Q: What is the target?

A: It is ribonuclease P protein component 4 from an unclassified Candidatus Micrarchaeota archaeon, possibly just one domain of it. The site spans helices, strands and loops rich in lysine and arginine, and the binder is a nanobody. All structures and effects on binding here are computed, so they are plausible estimates rather than measurements.

Q: Here is the target sequence: MKRGNQPGSDEIARGRVERLLELAVETYGRDPELAGKYVARARKIAQKHRFSISSKLYCKKCGVPRIPGRTVRVRIKSQTLLYTCLSCNNVKKYSYSSKKTKG

And here is the starting nanobody: EVQLVESGGGLVQPGGSLRLSCTTSTSFLRYYPMGWYRQAPGKQRELVASIVYEGDTDYADSMKGRFTISRDNARNTVFLEMNNLTTEDTAVYYCNAPRPFTFEDSEDYWGQGTQVTVSS

The predicted pose of the binder on its target:
């Protein structure tokens, strides 16, 4: 039985997390509870592999996927993103430009 | 695999207009903030405009009034409409999805760039 922390398994696990988050967004309209389960599963895989999932993709407080106009309101001004969760009213700010991607 | 593909660049005379398009390979990005950067010869890459799903936009001060960013989420496409172009707008224009899309340690997504040349 292979462990989830082996080389190559991290790459596979990242792909699985990405797919689950895509499914959560696609599923939310018809089955919000299932969409939440997809987010929860993605977070569990990420925790096991010690990945840090962007909080732009789900609300850390209540676990819903972030879907502008349905679960989150997004505004931008002066390169600052303001995310307001419509489910739990939690507010999160982000810089539009990521400092980690500048090399 | 996520891909961003720009189009619509070309040669145009001063005072002219161009509309750039950026099509994404996945519908998931329609919910994500997107933007346009440009890089002129000998200069640093600079943010031109950004847009979020709900249509809220942000522009660099020097671009205000001449450039308009918009998006068609049904077609996974972001546009940059450029008016009253001058030779100083000559640059390679890049479509961008900033910050780790999924993971905090991931790189931004960038297109290959499209050349805009403003010349008499």
């Amino acid at each position: 039985m292979k462990r989830g922390n082996q080389p190559g398994s991290d790459e596979i696990a990242r792909g699985r997390v990405e797919r689950l988050l895509e499914l959560a967004v696609e599923t939310y309209g018809r089955d919000p509870e299932l969409a939440g389960k997809y987010v929860a599963r993605a977070r569990k895989i990420a925790q096991k592999h010690r990945f840090s999932i962007s909080s732009k993709l789900y609300c850390k407080k209540c676990g819903v996927p972030r879907i502008p106009g349905r679960t989150v309101r997004v505004r931008i001004k002066s390169q600052t993103l303001l995310y307001t969760c419509l489910s739990c009213n939690n507010v999160k700010k982000y810089s539009y430009s990521s400092k980690k991607t500048k090399g | 695999e996520v891909q961003l593909v720009e189009s619509g660049g070309g040669l145009v005379q001063p005072g002219g207009s161009l509309r750039l398009s950026c099509t994404t390979s996945t519908s998931f990005l329609r919910y994500y903030p997107m933007g346009w950067y440009r890089q002129a010869p000998g200069k640093q890459r600079e943010l031109v405009a950004s847009i979020v799903y709900e249509g809220d936009t942000d522009y660099a001060d020097s671009m205000k009034g001449r450039f308009t960013i918009s998006r068609d989420n049904a077609r996974n496409t972001v546009f940059l409409e450029m008016n009253n172009l001058t030779t100083e707008d000559t640059a390679v224009y890049y479509c961008n999805a900033p910050r780790p899309f999924t993971f905090e340690d991931s790189e931004d997504y960038w297109g290959q760039g499209t050349q805009v040349t403003v010349s008499s």

How do we follow the changes?

A: Numbering is sequential along each chain, with no antibody scheme. Substitutions are always in the binder, and each variant is compared with its parent, the best design so far.

Q: Asp108 in CDR3 only grazes target Ser98. What's Asp108Gln likely to do to binding?

A: Likely diminish it greatly, so the parent stays. The variant has no reliable modelled pose. Losing a negative charge may matter against this basic target, but such a faint contact doesn't explain so large a drop.

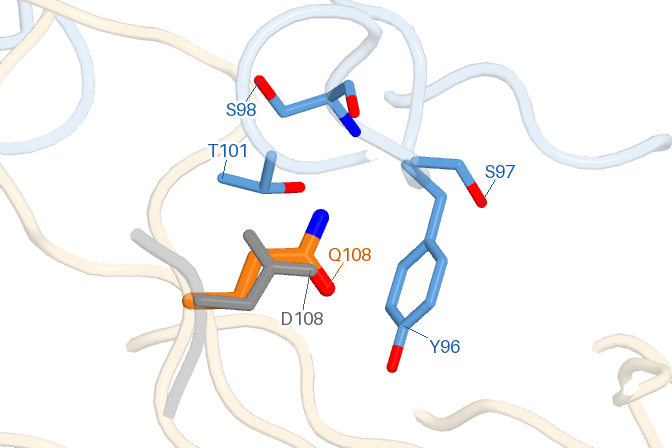
Asp108Gln laid onto the parent's pose near target Tyr96, Ser97, Ser98 and Thr101, with the old side chain gray, the new one orange and target residues blue. In every panel, a dashed line is a polar contact in that particular model; only those that persist from model to model count as bonds in the text.

Q: Asp56 in CDR2 lies against target Arg75 and hydrogen-bonds to the backbone of Ile76. Is Asp56Arg a help, a hindrance or neither?

A: A predicted hindrance, and it is dropped. Its placement is uncertain, but putting a long, positive side chain beside target Arg75 plausibly turns attraction into repulsion.

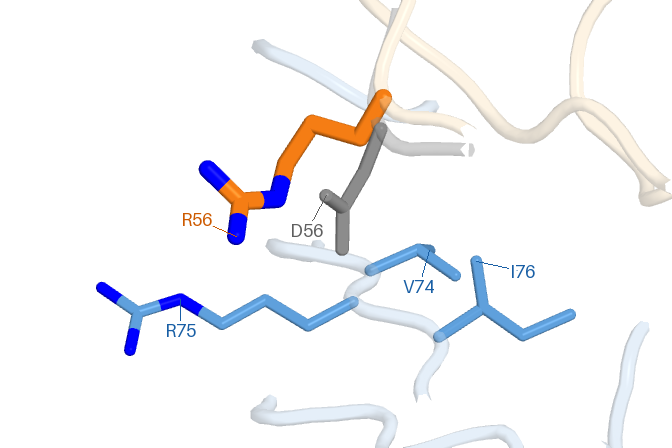
Asp56Arg laid onto the parent's pose, with target Val74, Arg75 and Ile76.

Q: Also in CDR2, Glu54 touches target Arg73 and hydrogen-bonds to the Gly69 and Val74 backbone. Asp58 meets target Ile76, Lys77 and Ser78, and bonds to the Ser78 and Gln79 backbone. Does Glu54Asp with Asp58Leu compromise binding?

A: Yes, it is predicted to, and the parent stands. No dependable pose emerges. The shorter aspartate may not reach its partners, and leucine's side chain cannot hydrogen-bond, but either substitution could be responsible.

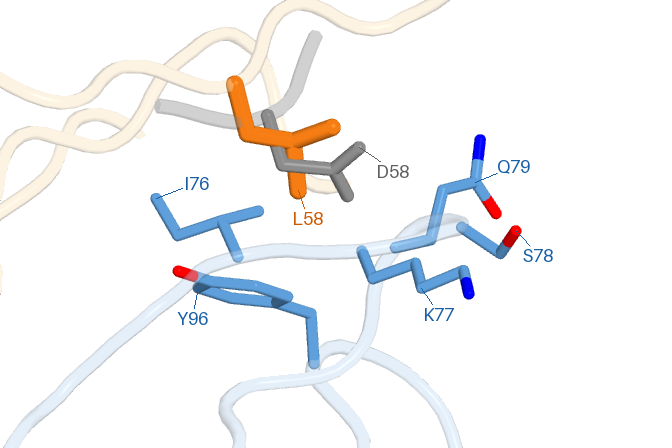
Asp58Leu, with target Ile76, Lys77, Ser78, Gln79 and Tyr96.

Q: Is Asp58Asn, alone at that same target loop, tolerated without loss of affinity?

A: No, predicted affinity falls, so Asp58 stays. The pose is again uncertain. Asparagine is nearly the same size, which suggests that the carboxylate matters, as an acceptor for backbone NH groups and a negative charge near target Lys77.

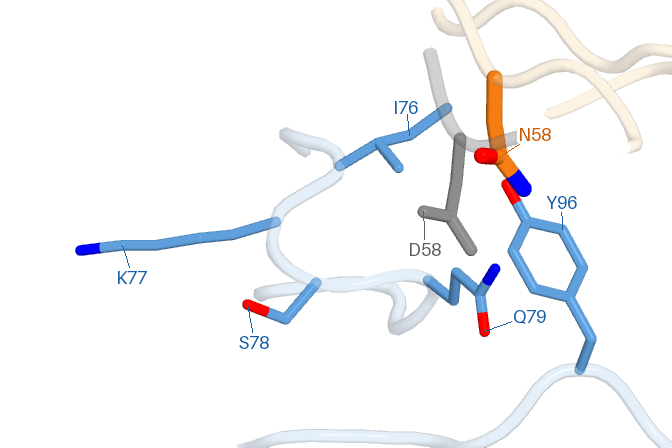
Asp58Asn, with target Ile76, Lys77, Ser78, Gln79 and Tyr96.

Q: Thr102 in CDR3 touches target Glu18 and Leu57, and makes a backbone-to-backbone hydrogen bond with Ser54. What should we expect from Thr102Val?

A: Likely stronger binding, and this becomes the parent. Val102 keeps the backbone bond, though the other contacts fade. Binder Phe28 now meets target Glu18, and binder Phe101 meets target Leu81 and Tyr83. Exchanging a hydroxyl for a methyl may suit the partly nonpolar surroundings and let the loop settle differently.

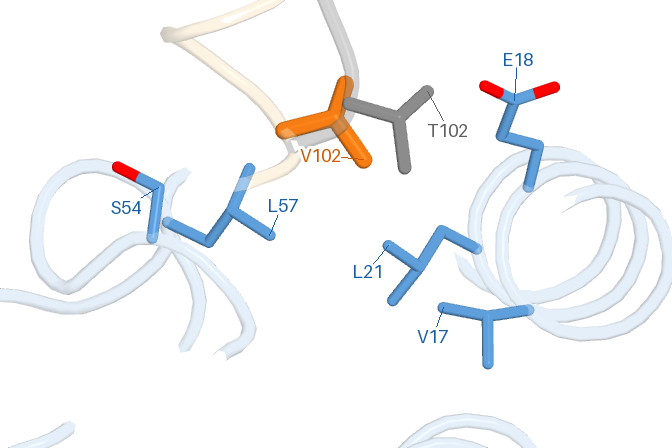
Thr102Val, with target Val17, Glu18, Leu21, Ser54 and Leu57.

Q: In this parent, Asp108 has no lasting contact with the target. What is your verdict on Asp108Gln here?

A: A large hindrance in the predictions, and it is discarded. The variant cannot be placed reliably. Direct contacts offer no explanation; overall charge or the shape of CDR3 may be involved.

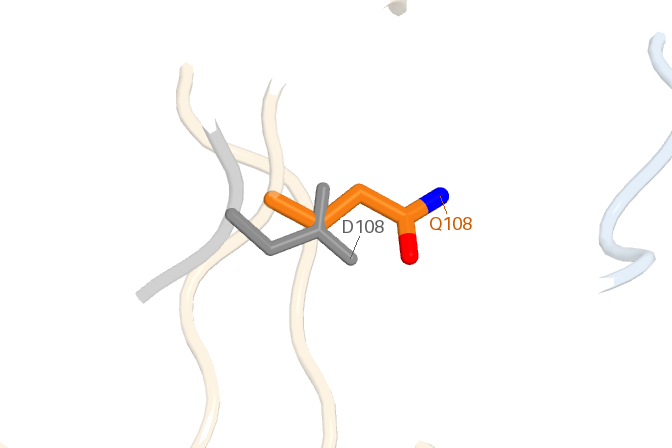
Asp108Gln, with no target residue close enough to be drawn.

Q: In CDR3, Pro98 rests on target Tyr96, while Phe101 touches target Lys56, Leu81 and Tyr83. Does Pro98Ile with Phe101Arg weaken binding relative to the parent?

A: No, it's a predicted improvement, and both are carried forward. The pose shifts: Ile98 touches target Tyr96 and Ser98, while Arg101 only brushes Ser54 and Leu57. Binder Pro100 gains target Lys56 and Leu57, and Val102 gains Glu18, although binder Phe28, Tyr31 and Tyr109 lose contacts. The benefit may come from reseating the loop, and neither substitution can be credited alone.

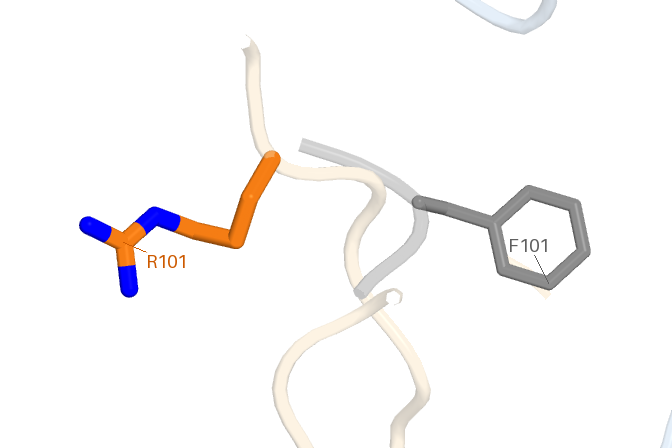
Phe101Arg, with the earlier binder laid onto the new pose and no target residue close enough to be drawn.

Q: Ile98 now sits against target Tyr96 and Ser98. Can Ile98Thr be made without losing affinity?

A: Yes, predicted affinity is about unchanged, so the parent is retained. Thr98 hydrogen-bonds to target Lys100, which also meets binder Tyr37 and Asn96 and forms a salt bridge with Asp108. These gains may be offset by lost contacts, including binder Leu47 with target Tyr96 and binder Asp108 with target Ser98.

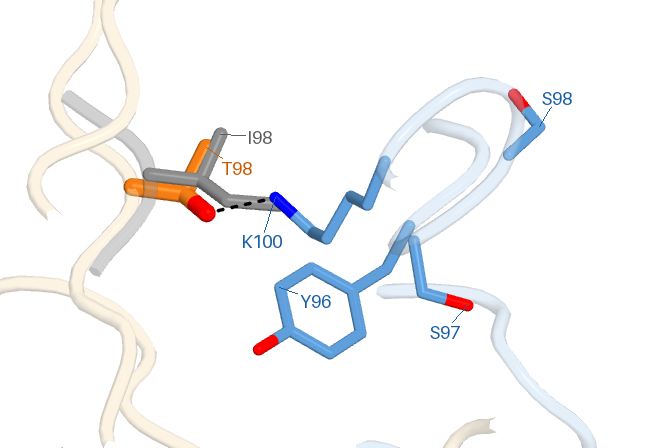
Ile98Thr, with target Tyr96, Ser97, Ser98 and Lys100.

Q: The parent's Asp108 touches target Ser98 and hydrogen-bonds to it. What is Asp108Gln likely to do in this setting?

A: Likely weaken binding sharply, so it is not kept. There is no trustworthy pose. Glutamine can hydrogen-bond too, so the aspartate's charge or shorter reach may be what counts in this parent.

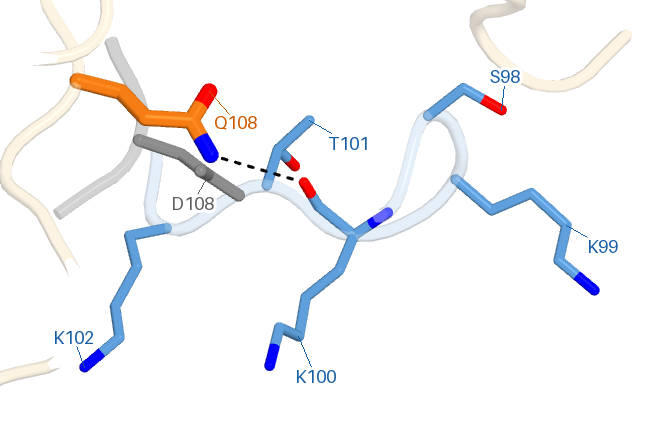
Asp108Gln, with target Ser98, Lys99, Lys100, Thr101 and Lys102.

Q: Ile98 still meets target Tyr96 and Ser98, and Ser106 in CDR3 hydrogen-bonds to target Lys56. Would Ile98Thr with Ser106Asp help, hinder or do neither?

A: It is predicted to help, and the pair enters the parent. Asp106 forms a salt bridge with target Lys56, Thr98 hydrogen-bonds to target Lys100, and binder Asp108 moves from target Ser98 to Lys100. Since Ile98Thr alone made little difference, the gain probably comes from Asp106 pairing with the lysine's charge, at least with Thr98 present.

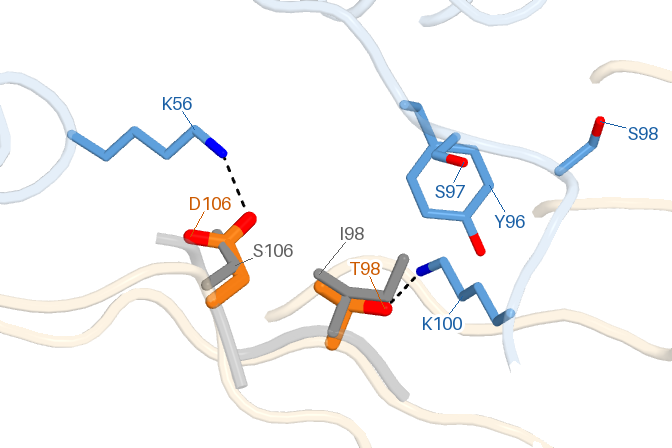
Ile98Thr and Ser106Asp, with target Lys56, Tyr96, Ser97, Ser98 and Lys100.

Q: Asp56 touches target Arg75 and Ile76, and Asp58 touches Ile76 and Lys77; both retain their hydrogen bonds to the target backbone. Does Asp56Asn with Asp58Gly compromise binding?

A: Yes, modelled binding suffers, and both aspartates stay. Asn56 preserves the Arg75 contact and the Ile76 bond, but Gly58 merely skims Ile76, without the bonds to Ser78 and Gln79. Binder Glu54 also loses its bond to target Val74. Lost bonds and lost negative charge probably contribute, though the substitutions cannot be separated.

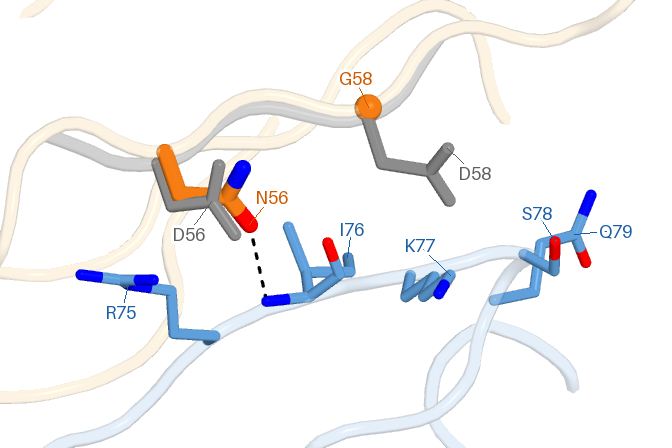
Asp56Asn and Asp58Gly, with target Arg75, Ile76, Lys77, Ser78 and Gln79.

Q: Pro33 in CDR1 rests on target Leu81 and Tyr96, and Asp108 has a salt bridge with target Lys100. Is Pro33Val with Asp108Gln tolerated?

A: Yes, with expected affinity about the same, and the parent is unchanged. Val33 keeps proline's contacts, while Gln108 touches target Ser98 and hydrogen-bonds to the Lys99 backbone. Binder Arg30 gains target Ile67 and Pro68. These contacts may compensate for the salt bridge, or the parent's Asp106 may make the charge at 108 less important.

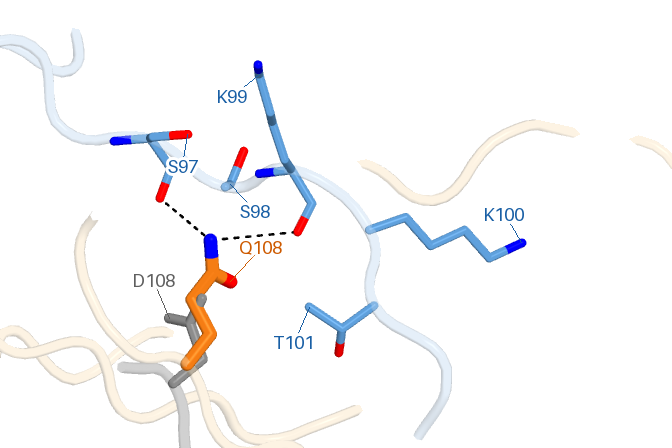
Asp108Gln, with target Ser97, Ser98, Lys99, Lys100 and Thr101.

Q: Arg30 in CDR1 makes no steady contact with the target in the parent. What's Arg30Asp likely to do?

A: Likely very little, and it is not adopted. Asp30 also finds no partner, although binder Asn96 now touches target Lys100. Making the binder more negative is apparently not enough in itself.

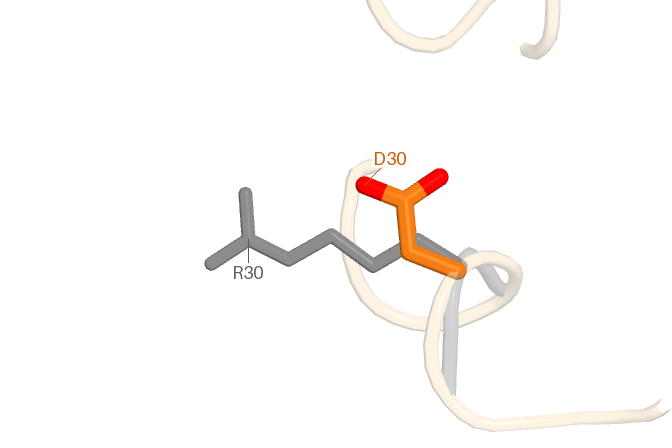
Arg30Asp, with no target residue close enough to be drawn.

Q: What is your verdict on Pro33Val alone, where proline meets target Leu81 and Tyr96?

A: Neither help nor hindrance, by prediction, so Pro33 remains. Valine, also small and nonpolar, covers the same residues. Binder Arg30 gains target Ile67 and Pro68, including a backbone hydrogen bond, while binder Tyr53 loses Pro68 and Gly69. That looks like an even trade.

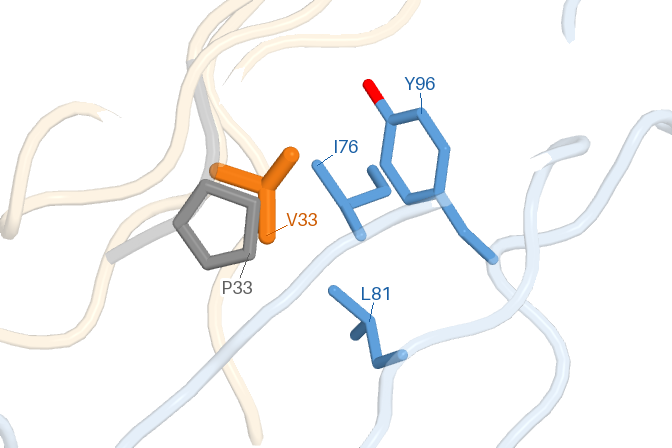
Pro33Val, with target Ile76, Leu81 and Tyr96.

Q: Asp56 and Asp58 hold the target stretch from Arg75 to Gln79. Does Asp56Ser with Asp58Ile cost any binding?

A: Yes, it is predicted to, and the pair is set aside. Ser56 keeps the Arg75 contact and the Ile76 bond. Ile58 touches target Ile76, Lys77 and Tyr96, but cannot bond to the Ser78 and Gln79 backbone. Nonpolar contact seems a poor replacement there, although the charge lost at 56 may also matter.

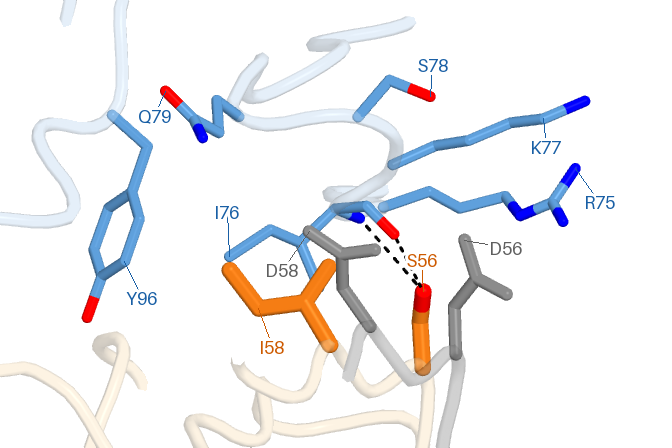
Asp56Ser and Asp58Ile, with target Arg75, Ile76, Lys77, Ser78, Gln79 and Tyr96.

Q: Pro33 lies on target Leu81 and Tyr96, while Glu104 in CDR3 now has no consistent partner. Is affinity preserved with Pro33Val and Glu104Asp?

A: Yes, computed affinity is about level, and the parent stays. Val33 keeps its contacts, with the same trade between binder Arg30 and Tyr53. Asp104 stays clear of the target, so shortening this acid probably changes little.

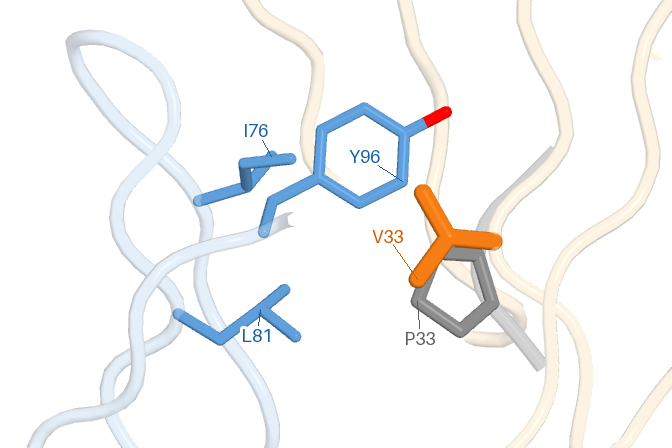
Pro33Val, with target Ile76, Leu81 and Tyr96.

Q: Gly35 in CDR1 lightly touches target Tyr96, beside Pro33's contacts with Leu81 and Tyr96. What is Pro33Val with Gly35Arg likely to do?

A: Likely nothing much, so neither is kept. Arg35 hydrogen-bonds to target Gln79, and binder Arg30 again reaches Ile67 and Pro68. However, binder Val33 and Ser50 lack contact with target Tyr96, and Asp108 loosens against target Lys100. The bulky arginine may displace about as much as it adds.

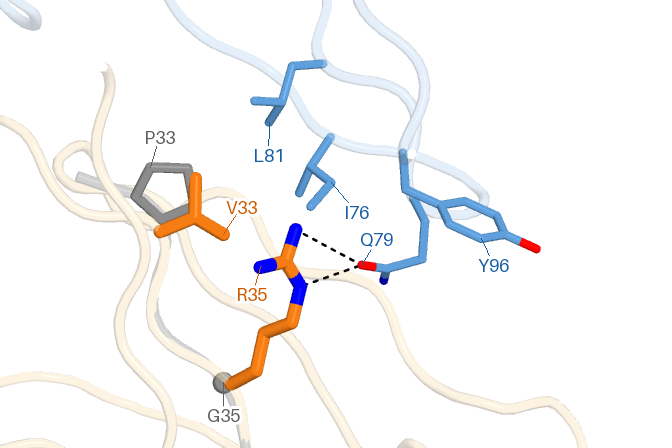
Pro33Val and Gly35Arg, with target Ile76, Gln79, Leu81 and Tyr96.

Q: Which design is best overall?

A: The one carrying Pro98Thr, Phe101Arg, Thr102Val and Ser106Asp. It is predicted to bind far better than the starting nanobody, and its modelled interface is reliable.

Its sequence is: EVQLVESGGGLVQPGGSLRLSCTTSTSFLRYYPMGWYRQAPGKQRELVASIVYEGDTDYADSMKGRFTISRDNARNTVFLEMNNLTTEDTAVYYCNATRPRVFEDDEDYWGQGTQVTVSS

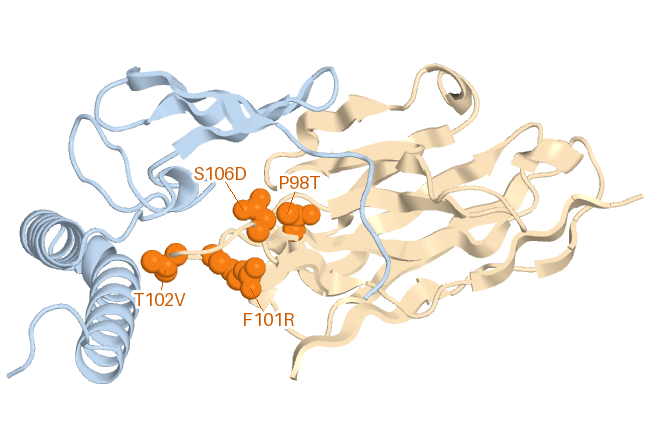
The whole final complex, with the target pale blue, the binder pale orange and the side chains that differ from the start as orange spheres.

Q: What does this target want from a binder?

A: The predictions favor acidic side chains with specific partners. In CDR2, Glu54, Asp56 and Asp58 hydrogen-bond to the target backbone along Val74 to Gln79, beside Arg73, Arg75 and Lys77. In CDR3, Asp106 pairs with target Lys56, while Asp108 and the small, polar Thr98 engage target Lys100.

They also favor nonpolar side chains alongside these charges. Binder Val102 meets target Leu21, Ile53 and Leu57 while bonding to the Ser54 backbone. Binder Phe103, never varied, covers target Arg14, Val17, Glu18 and Phe51. At binder position 33, either proline or valine suits target Leu81 and Tyr96.

The predictions argue against arginine at binder position 56 and against replacing Asp58, even with asparagine. Asp108 is safest kept, since glutamine is tolerated only in the final background together with Val33. An acid added without a partner, as at binder position 30, brings no predicted gain.